Engineer: The target is a predicted transcriptional regulator from Eggerthellaceae, possibly one domain of it: MEIQLNRLRNLRGLSQEDMAQRLGIKKSRYGTWERGERMMNLAQACQCCDVLGCSLDELAGREAPHLYTDRRQETLNEDFARLDNEGKDAAMAAVRGIASMQAEKSVSRPRSDGAEGAA

The starting minibinder is: PSIFERYRRRMLLAQSLEEMERLLDEYWIEAEEEEAEGEEGEEDEEEAEILMDIYRSFKRAQEERARRYQ

Analyst: All structures and binding effects discussed here are computed, not measured.

Engineer: What does E21Q/R56K do to the starting binder?

Analyst: Predicted affinity falls sharply, and the mutant has no reliable docked position. In the start, binder Glu21 forms a salt bridge and a backbone hydrogen bond with target Arg38, while binder Arg56 pairs with target Glu37 near the like-charged Arg35. Glutamine gives up the negative charge and lysine keeps the positive one, so I suspect position 21, though the edits aren't separated.

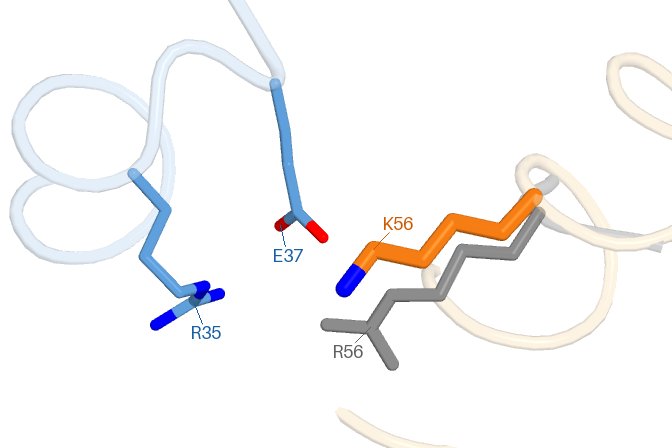
R56K laid onto the earlier pose near target Arg35 and Glu37, with the old side chain gray, the new one orange and target residues blue. Only one of the repeated predictions is pictured each time, with dashes for its possible hydrogen bonds; the description keeps to bonds found in a majority of the models.

Engineer: And E21D/K59R?

Analyst: Predicted affinity rises, so this becomes the template, the design that later edits build on. The shorter Asp21 keeps the salt bridge and backbone hydrogen bond to target Arg38. Binder Lys59 only grazed target Glu37, whereas arginine hydrogen-bonds to its backbone. Elsewhere, binder Leu24 settles against Arg38 and Asp25 gains a salt bridge to target Arg29. Either edit could be responsible.

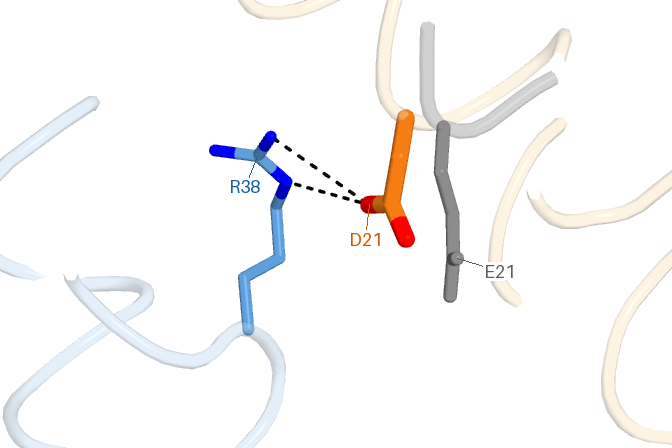
E21D beside target Arg38.

Engineer: What about W28H/E32Y?

Analyst: There is a large fall in predicted affinity, with no dependable pose. Binder Trp28 lay across target Lys26, Ser28, Arg29, Thr32 and Arg38. Binder Glu32 paired with Arg29 and hydrogen-bonded to the Lys26 backbone. Histidine offers a smaller, more polar ring and tyrosine has no charge, so both packing and attraction may suffer.

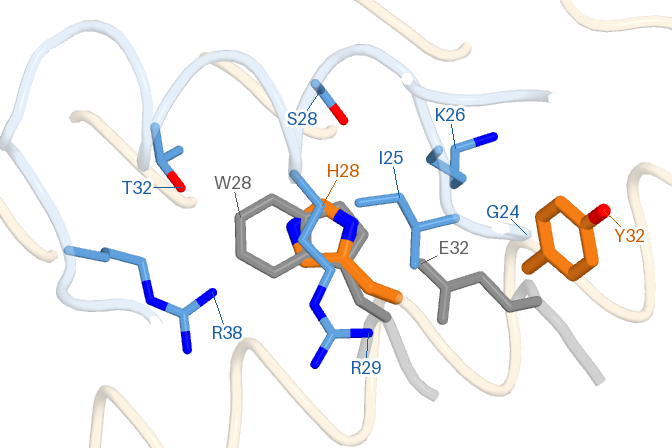
W28H/E32Y with target Lys26, Ser28, Arg29 and their neighbors.

Engineer: How does E18A/W28F/I29D/S57R fare?

Analyst: It raises predicted affinity, and all four edits enter the template. Binder Phe28 still rests against target Lys26, Ser28 and Arg29, though it loses tryptophan's hydrogen bond to Ser28 and its reach to Thr32 and Arg38. Binder Ile29 hardly met target Arg29, but aspartate forms a salt bridge with it. Binder Asp44 also pairs with Lys26. Positions 18 and 57 make no lasting contact before or after. The added charge pairing is a plausible cause, but it isn't isolated.

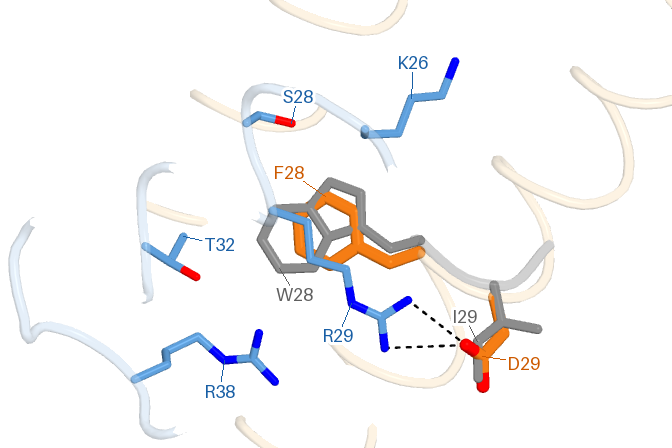
W28F/I29D facing target Lys26, Ser28, Arg29, Thr32 and Arg38.

Engineer: What happens with L24D/A31E?

Analyst: Predicted affinity drops steeply, and the placement becomes uncertain. Binder Leu24 leaned on target Arg38, and binder Ala31 just brushed target Lys26. Acids might seem suited to those partners, but the binder's second helix is already rich in them. More could repel their neighbors or be costly to shield from water.

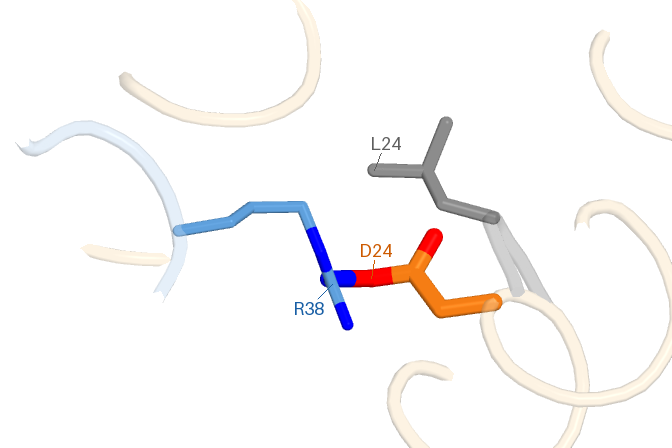
L24D next to target Arg38.

Engineer: And D44N/M52L?

Analyst: Predicted affinity goes up, and the template takes both edits. Binder Asn44 loses aspartate's salt bridge to target Lys26. Binder Met52 touched target Thr32, Glu37 and Arg38, while the branched leucine sits against Ser28 and Thr32. Binder Glu45 now lies against Lys26 and hydrogen-bonds to the backbone of target Lys27 and Ser28. That may outweigh the losses, which include binder Phe28's contact with Ser28 and Glu32's packing with Lys26.

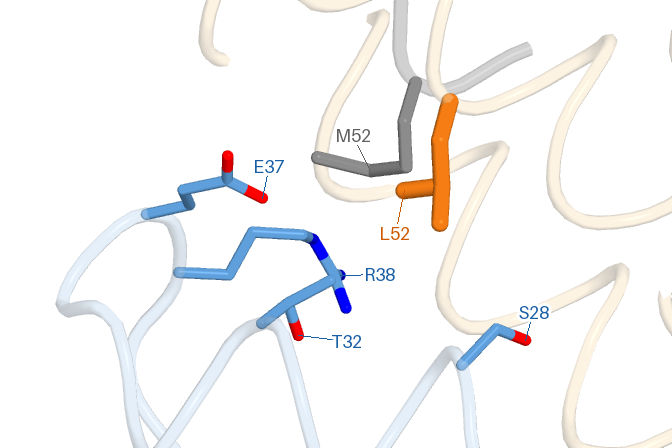
M52L among target Ser28, Thr32, Glu37 and Arg38.

Engineer: What does E35A/N44D give?

Analyst: Predicted affinity is essentially unchanged, so the template stays. Alanine removes binder Glu35's salt bridge to target Lys26, and the restored Asp44 only skims that lysine, as asparagine did. The bridge looks dispensable, unless the returning charge compensates.

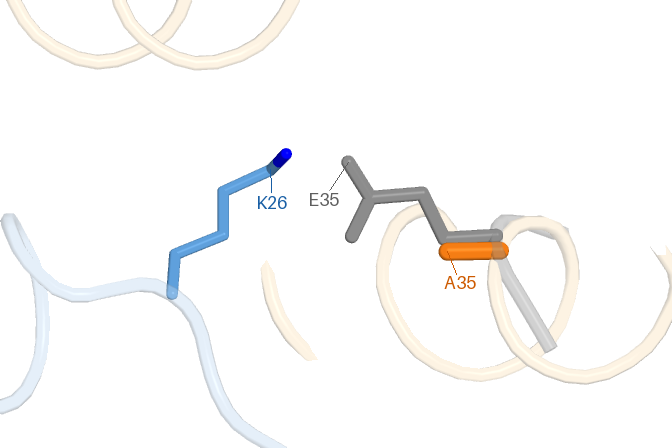
E35A near target Lys26.

Engineer: How about I3V/D21E?

Analyst: Again predicted affinity holds level, and neither edit is kept. Binder position 3 has no steady contact either way. Glu21 keeps the salt bridge to target Arg38 and packs against it, while the backbone hydrogen bond and binder Leu24's contact disappear. Either acid seems to serve here.

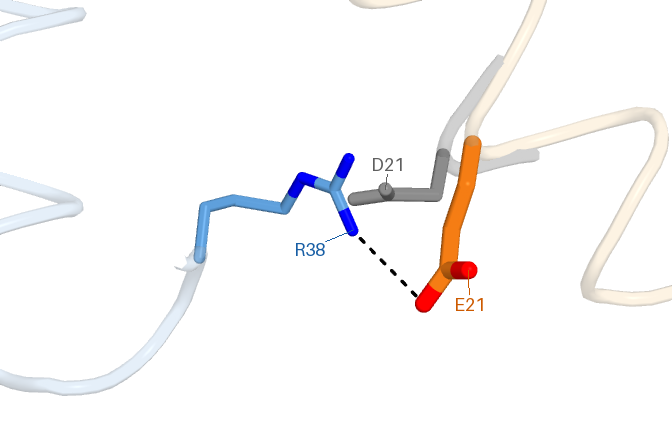
D21E alongside target Arg38.

Engineer: And D21L/E32G?

Analyst: Predicted affinity falls a long way. Binder Leu21 touches target Arg38 but cannot pair with its charge. Gly32 gives up glutamate's salt bridge to target Arg29, hydrogen bond to the Lys26 backbone and packing with Ile25, and glycine may also loosen the helix. Binder Leu24 and Tyr55 lose Arg38, and Asp25 loses Arg29, so the damage seems to spread.

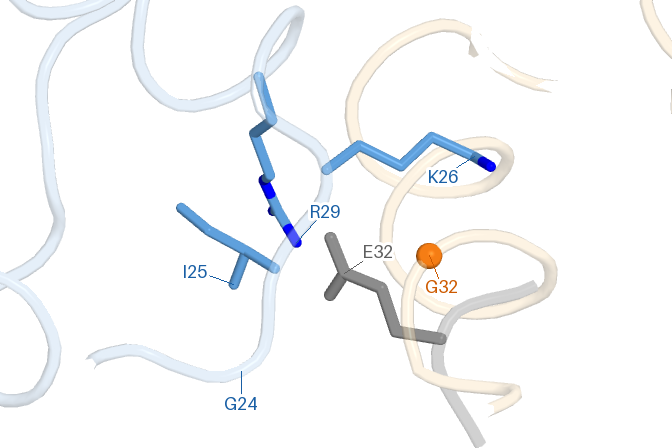
E32G opposite target Gly24, Ile25, Lys26 and Arg29.

Engineer: What comes of L24A/E35D?

Analyst: There is no real change in predicted affinity, and the template stands. Binder Ala24 scarcely reaches target Arg38, Asp35 preserves the salt bridge to target Lys26, and binder Glu49 picks up target Ser28. Leucine's packing therefore looks optional, and its loss alone probably doesn't explain the L24D/A31E result.

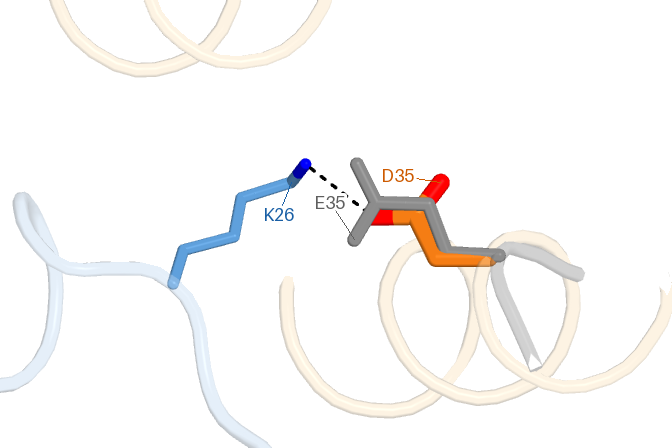
E35D beside target Lys26.

Engineer: What about D21I/D25N/E35D/E45D?

Analyst: Predicted affinity is far lower. Binder Ile21 loses its bonds to target Arg38. Binder Asp25 bridged both Arg29 and Arg38, whereas asparagine retains only a hydrogen bond to Arg38. The shorter Asp45 still holds target Ser28 but lets go of Lys26 and Lys27. Asp35 keeps its salt bridge and was tolerated in the previous mutant, which points to the other edits.

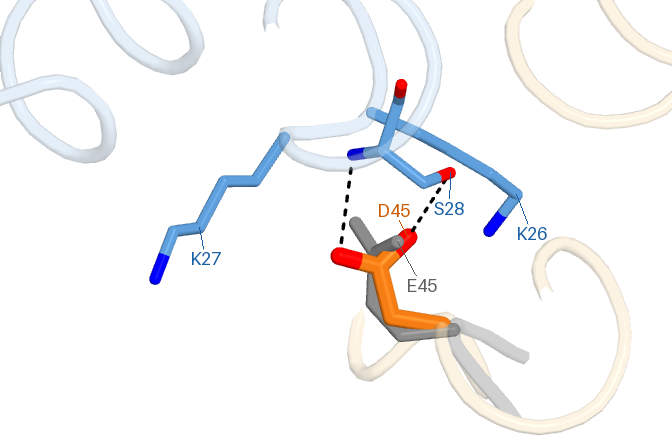
E45D by target Lys26, Lys27 and Ser28.

Engineer: And D25E/Y27H/E32L/E45K?

Analyst: This mutant shows a steep fall in predicted affinity and no trustworthy pose. Binder position 25 stays acidic, and Tyr27 had little contact with target Lys26 to lose. Leu32, however, cannot pair with target Arg29, and Lys45 puts a positive charge where glutamate met target Lys26 and Lys27. Those two edits are the likelier causes.

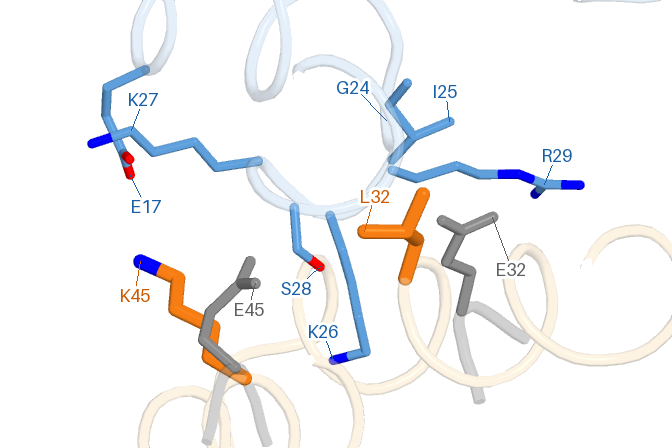
E45K/E32L laid onto the earlier pose near target Ile25, Lys26, Lys27, Ser28 and Arg29.

Engineer: How does L24F/R59H do?

Analyst: Predicted affinity falls. Binder Phe24 lies against target Arg38 as leucine did, but binder Asp21 trades its backbone hydrogen bond to Arg38 for packing. His59 loses arginine's hydrogen bond to the target Glu37 backbone, perhaps because it is too short. Either edit could contribute.

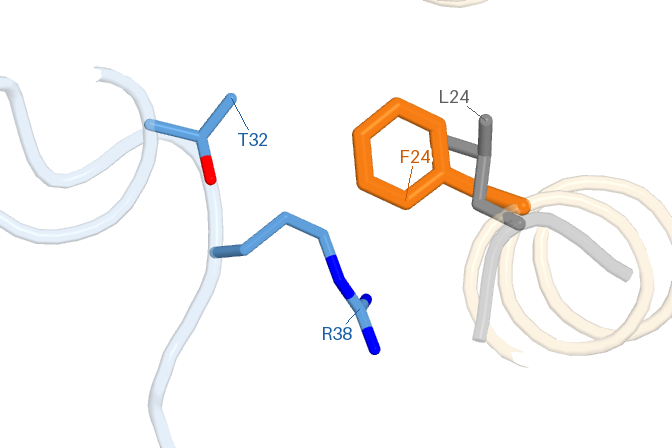
L24F near target Thr32 and Arg38.

Engineer: What does D29Q/E35Y do?

Analyst: It lowers predicted affinity greatly. Binder Gln29 hardly reaches target Arg29, and Tyr35 makes no stable contact, so the salt bridges to Arg29 and Lys26 both vanish. Alanine was tolerated at 35 alongside N44D, which casts suspicion on losing Asp29, although tyrosine's bulk or the combined loss of charge could matter.

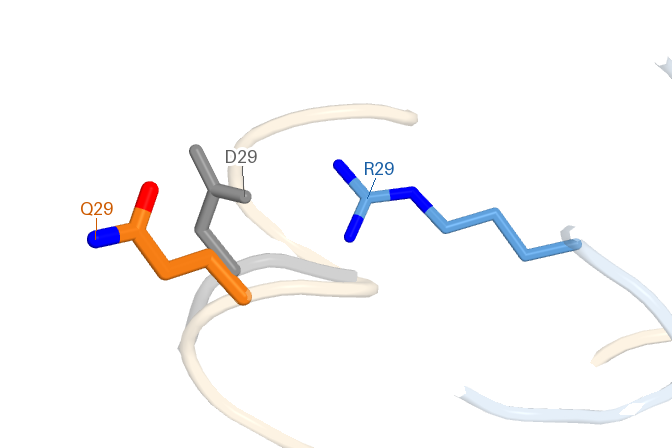
D29Q facing target Arg29.

Engineer: And L24I/Y55W?

Analyst: Predicted affinity stays about where it was, so the template is retained. Binder Ile24 makes less contact with target Arg38 than leucine did. Trp55 keeps tyrosine's packing against Arg38 and extends to target Glu37. The effects may cancel, or both may be small.

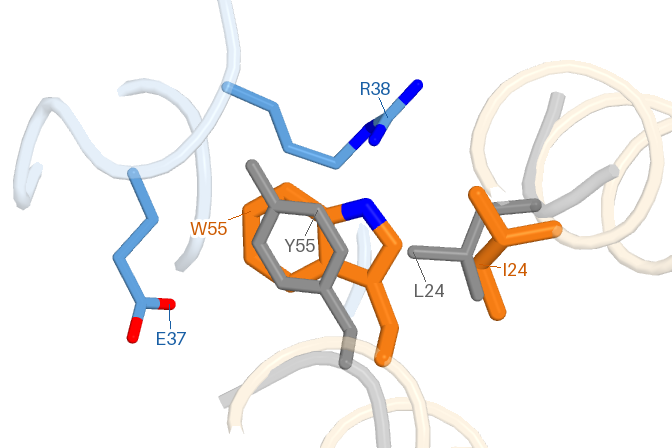
Y55W/L24I around target Glu37 and Arg38.

Engineer: What happens with Y27R/E45Q?

Analyst: Predicted affinity falls heavily. Binder Tyr27 only grazed target Lys26, and arginine makes no lasting contact while adding positive charge near a basic surface. Gln45 loses all of glutamate's packing and hydrogen bonds along target Lys26, Lys27 and Ser28. Glutamine is nearly the same size, which suggests that charge holds this residue in place, though Arg27 may share the blame.

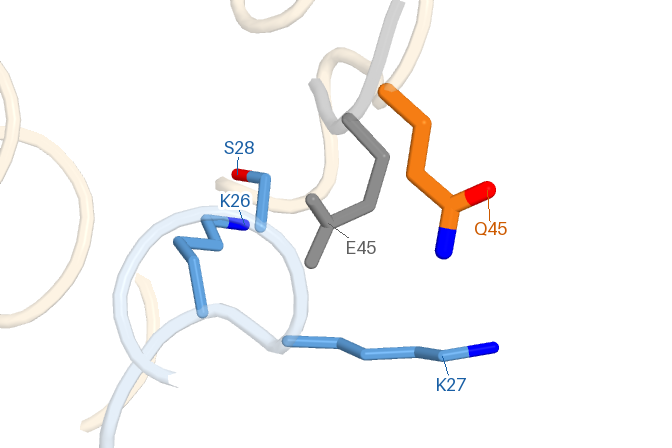
E45Q near target Lys26, Lys27 and Ser28.

Engineer: Which design is best overall?

Analyst: The template carrying E18A/E21D/W28F/I29D/D44N/M52L/S57R/K59R. Its predicted affinity is far above the start's, and its interface is modelled with confidence. Its sequence is: PSIFERYRRRMLLAQSLAEMDRLLDEYFDEAEEEEAEGEEGEENEEEAEILLDIYRRFRRAQEERARRYQ

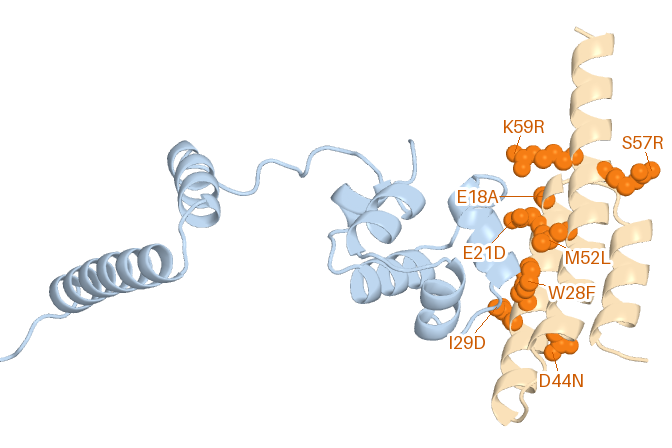
The final complex, with the target pale blue, the binder pale orange and side chains that differ from the start as orange spheres.

Engineer: So what does this target want from a binder?

Analyst: The predictions favor acids facing its basic patch. On the binder's second helix, that means aspartate or glutamate at 21 for target Arg38, Asp25 between Arg38 and Arg29, and Asp29 and Glu32 for Arg29. On the third helix, Glu45 holds the target's Lys26 to Ser28 stretch, while Arg56 and Arg59 meet target Glu37.

They also favor packing from binder Phe28 against target Lys26 and Arg29, Leu52 against Ser28 and Thr32, and an aromatic ring at 55 against Arg38. Binder position 24 accepts alanine, leucine or isoleucine, and 35 and 44 allow some latitude.

The changes to avoid are neutralizing the key acids, placing positive charge near the target's lysines, and crowding in further acids at binder positions 24 and 31. Since the edits always came in groups, each preference remains an inference.